Biochemist: The target is a DUF4326 domain-containing protein from Alphaproteobacteria: MGEPIRMQRKRTPGWKMPPNTVSVTRPGKWGNPLRVGMWKDFTAADAVRQYQAWLDRDPAVRSYENCFGKPPSCEEIRAELGGKNLACWCALDQPCHADVLLELANRPSAPEPQHNGERR

The starting antibody Fv is: VH: QVQLPESGPRLVKPSETLSLTCSVSGESISKFYYSWTWIRQHPGKGLEWIGNIYYNGDTNYSPSLKTRLTISIDTSKNQFYLRLNSATAADTAVYYCARKTTYFDDFSGLLTIIDVWGQGTTVTVSS VL: DIVMTQSPLSLPVTPGEPASISCRSSQSLELFPGVNFLDWYLQKPGQSPQLLIYLASKRASGVPDRFSGSGSGTYFTLKISRVEAEDVGVYYCMQSLENPYTFGQGTKVEIK

The predicted pose of the binder on its target:
Amino acid sequence: MGEPIRMQRKRTPGWKMPPNTVSVTRPGKWGNPLRVGMWKDFTAADAVRQYQAWLDRDPAVRSYENCFGKPPSCEEIRAELGGKNLACWCALDQPCHADVLLELANRPSAPEPQHNGERR
Amino acid sequence: QVQLPESGPRLVKPSETLSLTCSVSGESISKFYYSWTWIRQHPGKGLEWIGNIYYNGDTNYSPSLKTRLTISIDTSKNQFYLRLNSATAADTAVYYCARKTTYFDDFSGLLTIIDVWGQGTTVTVSS
Amino acid sequence: DIVMTQSPLSLPVTPGEPASISCRSSQSLELFPGVNFLDWYLQKPGQSPQLLIYLASKRASGVPDRFSGSGSGTYFTLKISRVEAEDVGVYYCMQSLENPYTFGQGTKVEIK
């Protein structure tokens, strides 16, 4: 039983999405709205960094919600993507927002809140 | 084809709660690329954005109304709602519900628009 | 809040002639290079607002090519190349860069 991995989607005839795999491409919910080349010198690494900032609701990019919509919550990411491989068009040797989602979806859970008068 | 009729009481007494419903027909309210918006127009004045809600219940509120304002959504009924507590005469207006679309497509590029409006419903706050 | 100021507030026009409406914002509406969060709406008499122009210069679906938008940063213009009788109503600019979204005061266009 291997850990969830990032995968590259192929356009070749006969290629099929593996089981237990979610596509994280545009225009779907899990796509990165920050595109490589969106302006001069905007690289794949820049696109991933900006995607992380949007997900974190970084004040420096608060206007991104009005442009791209509400970022998915950590709860949504864990519930829908946890334990699943993530497929995108990006070559595996290039930065991709799928790596951000993969890490967030499979991050260890925080300790359960302590209840007054109960023991765990 | 997509329609956003507003409904609710047309007369509200001061200090009471203004409550409106927007019924979405012709498509699902649950799309991630929509936010469901309330906008009002005061008599003889311009338009004022009130706030919005996403399918998952996340909201944004106008700072001037935030302390009195609740926007909620019921995806099973394909409806979203406006609730404005402690109404005053200043809340007299035509209230619109509207759909904001934020969509990015490799072919057509960025689309970020308020593209569908309800017909509007007049609410009067008076004794 | 970003303040939006329209000029003129009243614009009597003769059918067939051009019309121009300006909109100024209290701060830049440019988020990315060349991308300005400024929209234009028309509210015809007795109707709800309808979108004409978005992102400063893009025509909404079904909007005639006699409508055009231009500008960047803090100054924007809507032009109607040849006004028609159906173009009467109140024109609003709106910014959607920051919450709360804010509108200009409106420009009432009337046939003279």

How does it sit?

Structural biologist: Both chains gather around the target's helical stretch from Arg62 to Phe68. Heavy-chain loops also reach Arg26, Arg35 and Lys70, while light-chain CDR1 covers Met38 and Trp39. Numbering is sequential along each chain, and residues without a chain name are the target's. Every structure and binding effect here is computed, not measured.

Biochemist: Take light-chain Pro33Ile and Phe37Val, whose old side chains touch Trp39 and Cys67 respectively. Is this mutant an upgrade or a downgrade?

Structural biologist: A predicted upgrade, and it becomes the reference. Isoleucine packs on Met38 and Trp39 and makes a backbone hydrogen bond with Met38; valine still touches Cys67. Replacing proline frees a backbone NH, which may help, though neither swap is isolated.

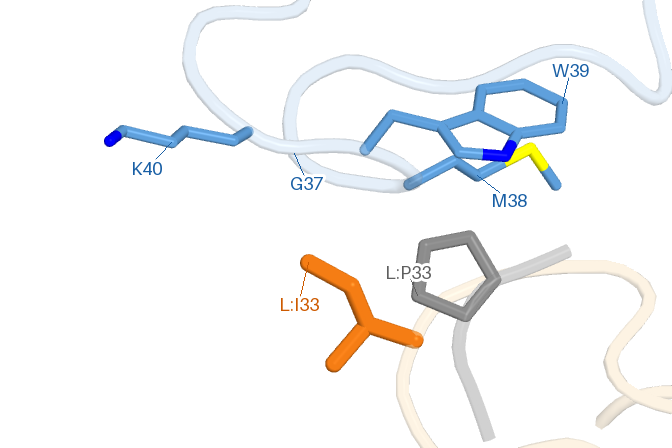
Light-chain Pro33Ile beside Met38 and Trp39, with old side chains gray, new ones orange and target residues blue. The close-ups each come from a single predicted structure, whose polar contacts are dashed; a bond that most other predictions lack is treated as absent in the text.

Biochemist: Heavy-chain Thr102 and light-chain Leu31 pack on Cys67 and Phe68, and light-chain Leu97 on Ser63. Is binding better after heavy-chain Thr102Ile with light-chain Leu31Gln and Leu97Arg?

Structural biologist: No, it's predicted to be far worse, in a different pose. Glutamine only grazes Ser63, and arginine lands near Arg62. Lost hydrophobic packing and charge repulsion are plausible causes.

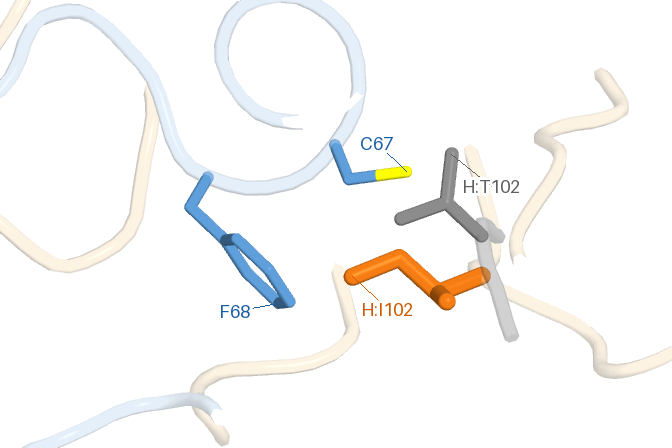
Heavy-chain Thr102Ile near Cys67 and Phe68, with the old binder laid onto the new pose.

Biochemist: Heavy-chain Phe104 rests on Pro33, Arg35, Met38 and Phe68; heavy-chain Ile113 has no steady contact. Up, down or flat after heavy-chain Thr102Ser, Phe104Tyr and Ile113Lys?

Structural biologist: About flat in the prediction, so the reference stays. Serine hydrogen-bonds to Asn66's backbone and tyrosine to Arg35, while lysine finds no partner. The new bonds may merely offset lost packing on Phe68.

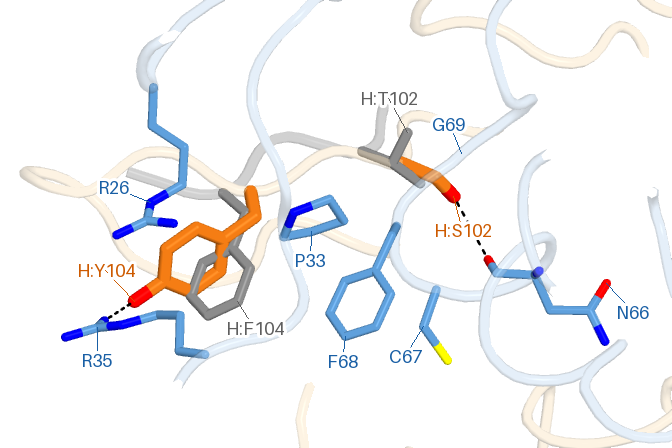
Heavy-chain Phe104Tyr and Thr102Ser near Arg26, Arg35, Asn66 and Cys67.

Biochemist: Would heavy-chain Thr102Ser and Phe104Tyr alone, at those same contacts, be worth keeping?

Structural biologist: Not especially; predicted binding barely changes. Serine again trades packing for the Asn66 bond, and tyrosine keeps phenylalanine's neighbors. Omitting the lysine makes little difference here.

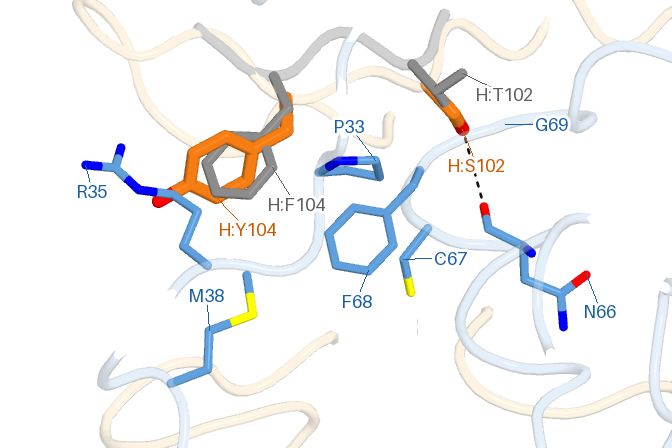
Heavy-chain Phe104Tyr and Thr102Ser near Arg35, Met38, Asn66 and Phe68.

Biochemist: Light-chain Phe32 lies against Met38, Trp39 and Phe68, and light-chain Leu97 against Ser63. Do light-chain Phe32Glu and Leu97Phe improve binding, or are they a liability?

Structural biologist: A large predicted liability, with a shifted pose. Glutamate holds no steady contact, and the new phenylalanine only brushes Arg62. A charge probably suits that hydrophobic patch poorly.

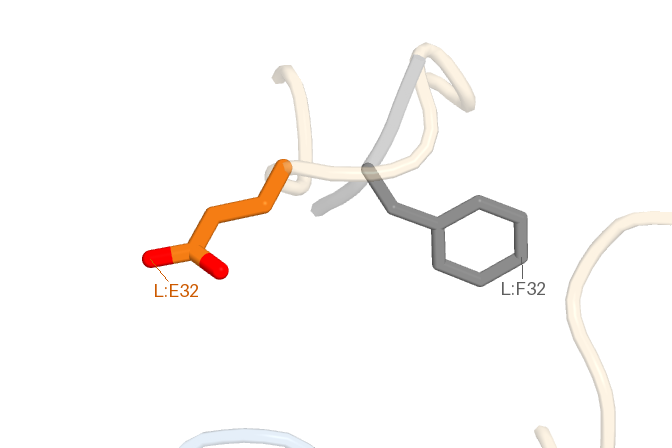
Light-chain Phe32Glu, with the old binder laid onto the new pose and no target residue close enough to draw.

Biochemist: Consider heavy-chain Phe104Val and Asp105Pro with light-chain Leu31Gly. The phenylalanine and leucine both touch Phe68; the aspartate skims Pro27. Upgrade or downgrade?

Structural biologist: A steep predicted downgrade, and the complex can't be placed reliably. Shrinking hydrophobic side chains while altering both loops' flexibility could be responsible.

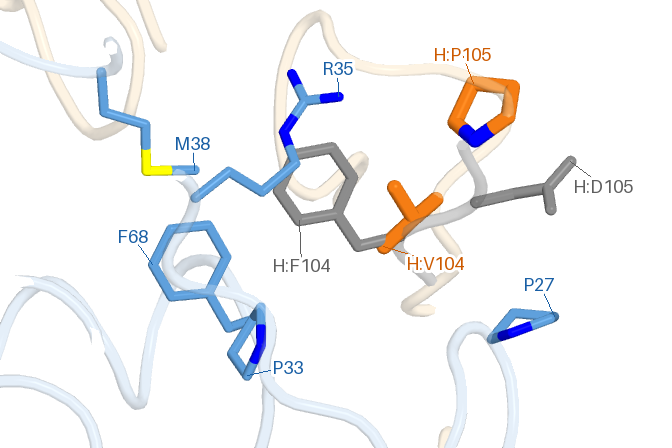
Heavy-chain Phe104Val and Asp105Pro near Pro27, Arg35 and Phe68, with the mutant laid onto the earlier pose.

Biochemist: Is binding better after heavy-chain Thr102Ser and Phe107Glu with light-chain Phe32Tyr? The threonine touches Cys67 through Gly69, the heavy-chain phenylalanine nothing steadily, and the light-chain one Met38, Trp39 and Phe68.

Structural biologist: Better, yes, by prediction, and this is the new reference. Tyrosine preserves the aromatic packing, serine bonds to Asn66's backbone, and light-chain Tyr101 regains a hydrogen bond to Asn66. Glutamate makes no steady contact. Similar Asn66 bonds appear in the flat mutants, so contacts don't fully explain the gain.

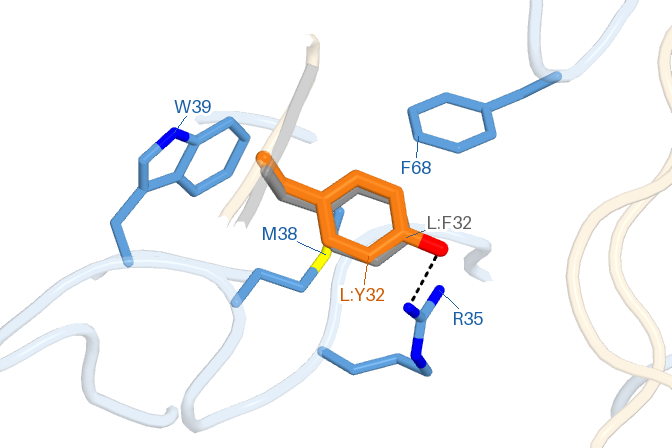
Light-chain Phe32Tyr beside Arg35, Met38, Trp39 and Phe68.

Biochemist: Heavy-chain Glu107 has no partner, and light-chain Ile33 packs on Met38 and Trp39. Up, down or flat after heavy-chain Glu107Phe and light-chain Ile33Glu?

Structural biologist: Roughly flat as modelled, so neither is kept. Phenylalanine finds no partner either. The new glutamate loses the packing but retains the backbone bond with Met38, which may matter more than the side chain.

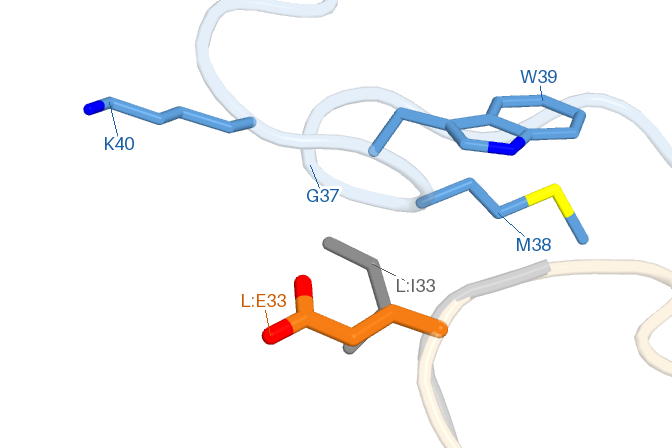
Light-chain Ile33Glu beside Met38 and Trp39.

Biochemist: Heavy-chain Tyr54 hydrogen-bonds to Glu65 and packs on Lys70; light-chain Ser96 barely reaches Asn66 and Cys67. Would heavy-chain Tyr54Phe with light-chain Ser96Arg be worth keeping?

Structural biologist: No, predicted binding declines sharply, with no trustworthy pose. Phenylalanine lacks the hydroxyl for Glu65, and arginine may crowd the helix. Either could be responsible.

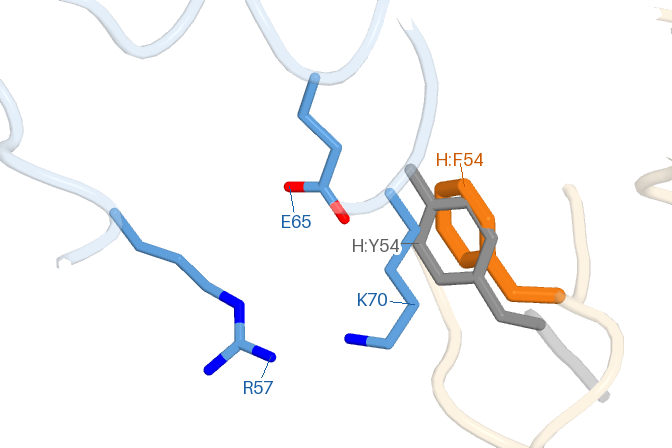
Heavy-chain Tyr54Phe near Arg57, Glu65 and Lys70.

Biochemist: Heavy-chain Phe104 now rests on Arg26 and Arg35, and heavy-chain Ile113 still lacks steady contact. On this reference, do heavy-chain Phe104Tyr and Ile113Lys help or hurt?

Structural biologist: They improve predicted binding, and the mutant becomes the reference. Tyrosine packs on the same arginines, lysine has no partner, and heavy-chain Ser102 gains contact with Cys67. That explains little, but the earlier flat result with these swaps suggests their surroundings matter.

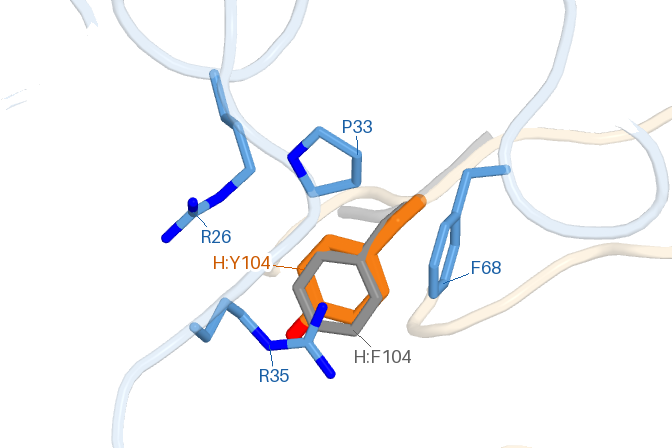
Heavy-chain Phe104Tyr near Arg26, Pro33, Arg35 and Phe68.

Biochemist: What about heavy-chain Tyr104Phe with light-chain Ile33Glu and Val37Phe? The old residues touch the arginines, the Met38 and Trp39 pair, and Cys67 respectively. Upgrade or downgrade?

Structural biologist: A predicted downgrade. Both phenylalanines keep their predecessors' contacts, but glutamate barely reaches Met38. This time the backbone bond goes too, which may contribute.

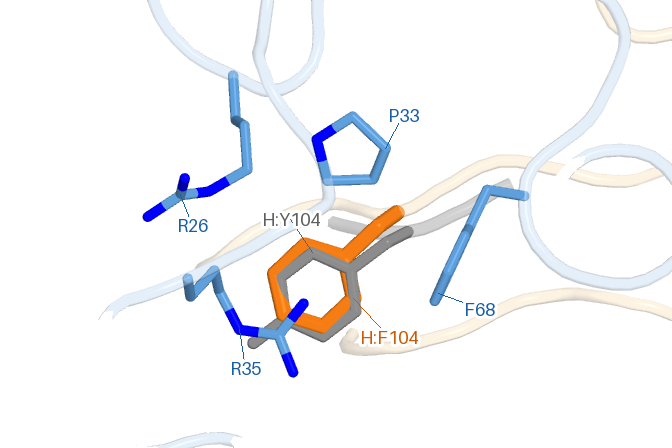
Heavy-chain Tyr104Phe near Arg26 and Arg35.

Biochemist: Heavy-chain Asn60 hydrogen-bonds to Glu65, and heavy-chain Tyr104 lies against the arginines. Is binding better after heavy-chain Asn60Leu and Tyr104Met?

Structural biologist: No, it's computed to be worse. Leucine cannot make that bond and only grazes Asn66. Methionine still packs on Arg26 and Arg35, adding Pro33, though a ring may suit their flat charged groups better.

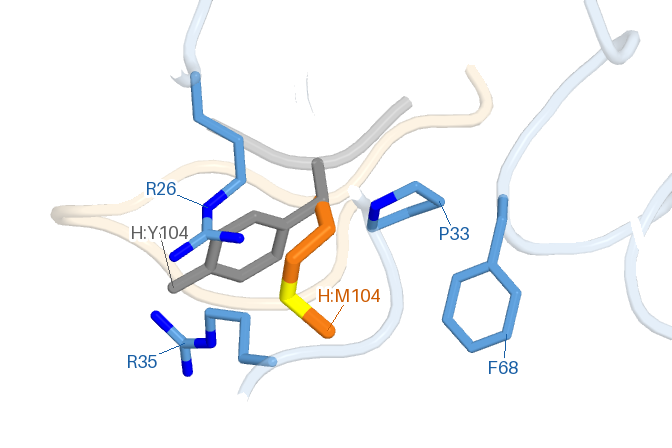
Heavy-chain Tyr104Met near Arg26, Pro33 and Arg35.

Biochemist: Heavy-chain Lys100 and Ser102 both bond to Asn66's backbone, which leaves light-chain Ser96 only brushing that residue. Up, down or flat after heavy-chain Lys100Glu and Ser102Arg with light-chain Ser96Thr?

Structural biologist: Far down in the prediction. Glutamate loses lysine's bond, plausibly because it cannot donate to a backbone carbonyl. Arginine keeps its bond and spreads from Asn66 to Gly69, but heavy-chain Tyr54 loses its side-chain bond to Glu65. Threonine remains marginal.

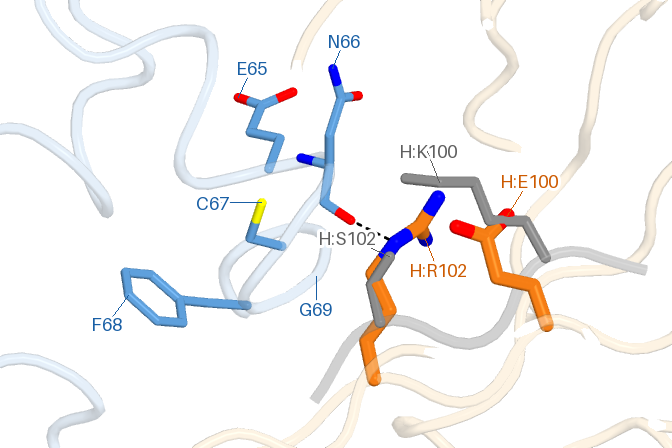
Heavy-chain Ser102Arg and Lys100Glu along Glu65 through Gly69.

Biochemist: Heavy-chain Tyr54 and Asn60 hydrogen-bond to Glu65, and heavy-chain Tyr55 to Glu76. Would heavy-chain Tyr54Phe, Tyr55Phe and Asn60Arg be worth keeping?

Structural biologist: No, predicted binding falls a long way. Arginine forms a salt bridge with Glu65, but heavy-chain Phe54 moves to Phe68 and Gly69, and heavy-chain Phe55 loses steady contact. The bridge apparently cannot replace the hydroxyls.

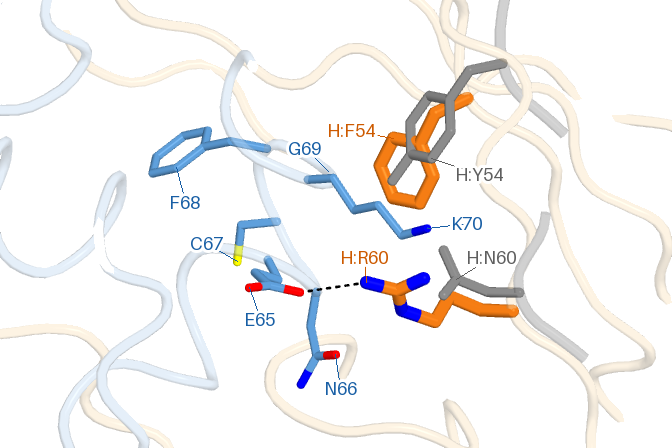
Heavy-chain Tyr54Phe and Asn60Arg near Glu65 through Lys70, with the old binder laid onto the new pose.

Biochemist: Heavy-chain Leu110 packs on Phe68, light-chain Leu97 on Ser63, and light-chain Asn99 hydrogen-bonds to Asn66. Are heavy-chain Leu110Asn with light-chain Leu97Ile and Asn99Leu an improvement or a liability?

Structural biologist: A severe predicted liability. The new asparagine leaves Phe68, isoleucine keeps only a backbone bond to Asn66, and the new leucine packs on Asn66 without bonding. Polar and hydrophobic groups seem mismatched to their partners.

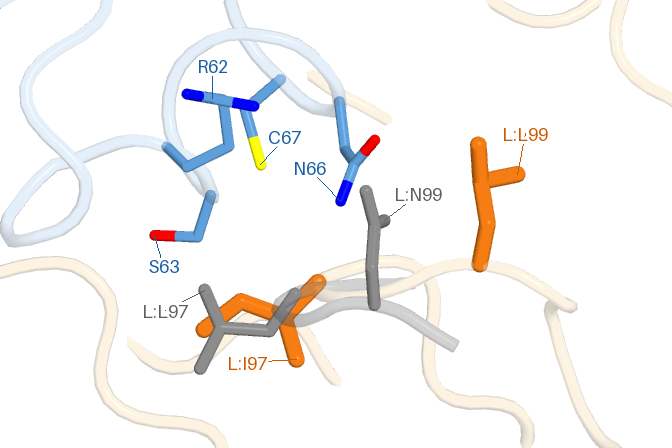
Light-chain Leu97Ile and Asn99Leu near Arg62, Ser63, Asn66 and Cys67.

Biochemist: Heavy-chain Phe32 covers Gly28 and Lys29, heavy-chain Tyr104 the arginines, and light-chain Tyr32 the hydrophobic patch while bonding to Arg35. Are heavy-chain Phe32Ser and Tyr104Phe with light-chain Tyr32Glu an upgrade or a downgrade?

Structural biologist: A large predicted downgrade. Serine only grazes Lys70, phenylalanine shifts toward Met38 and Phe68, and glutamate has no steady contact. Light-chain CDR1 also loses its backbone bonds to Met38 and Trp39. Removing the rings probably loosens both chains' hold.

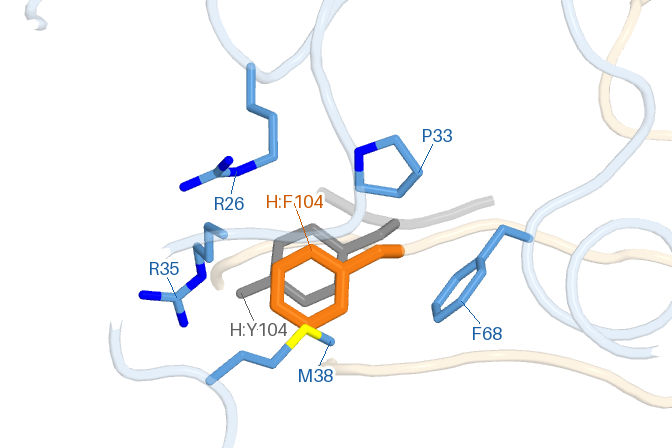
Heavy-chain Tyr104Phe near Pro33, Arg35, Met38 and Phe68.

Biochemist: Which design comes out best?

Structural biologist: The current reference, with heavy-chain Thr102Ser, Phe104Tyr, Phe107Glu and Ile113Lys, and light-chain Phe32Tyr, Pro33Ile and Phe37Val. It has a confidently modelled interface and is predicted to bind far better than the start.

Its sequence is: VH: QVQLPESGPRLVKPSETLSLTCSVSGESISKFYYSWTWIRQHPGKGLEWIGNIYYNGDTNYSPSLKTRLTISIDTSKNQFYLRLNSATAADTAVYYCARKTSYYDDESGLLTKIDVWGQGTTVTVSS VL: DIVMTQSPLSLPVTPGEPASISCRSSQSLELYIGVNVLDWYLQKPGQSPQLLIYLASKRASGVPDRFSGSGSGTYFTLKISRVEAEDVGVYYCMQSLENPYTFGQGTKVEIK

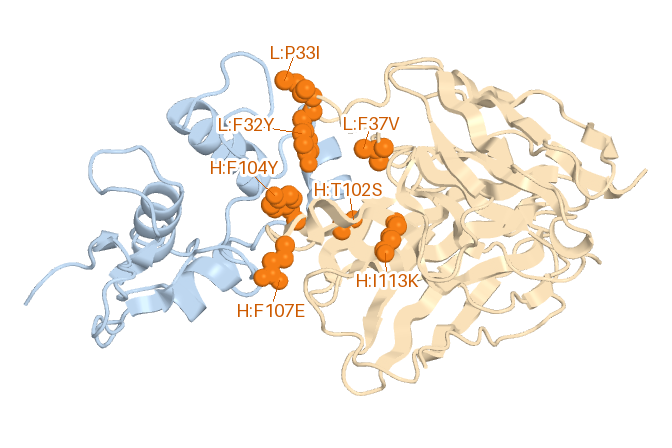
The final complex, with the target pale blue, the binder pale orange and side chains that differ from the start as orange spheres.

Biochemist: So what does this target want from a binder?

Structural biologist: The predictions favor hydrophobic cover for Met38, Trp39, Cys67 and Phe68: a ring at light-chain 32, leucines at light-chain 31 and heavy-chain 110, and a backbone bond from light-chain 33. They favor hydrogen bonds to Glu65 and Glu76 from heavy-chain Tyr54, Tyr55 and Asn60, and to Asn66 from heavy-chain Lys100 and Ser102 and light-chain Asn99 and Tyr101. Arg26 and Arg35 suit a ring at heavy-chain 104, with heavy-chain Asp106 pairing with Arg26.

They disfavor glutamate at light-chain 32, positive charge near Arg62, replacing light-chain Leu97, and stripping hydrogen-bond donors from around Glu65 and Asn66. Because the swaps come in groups, each single-position preference remains an inference.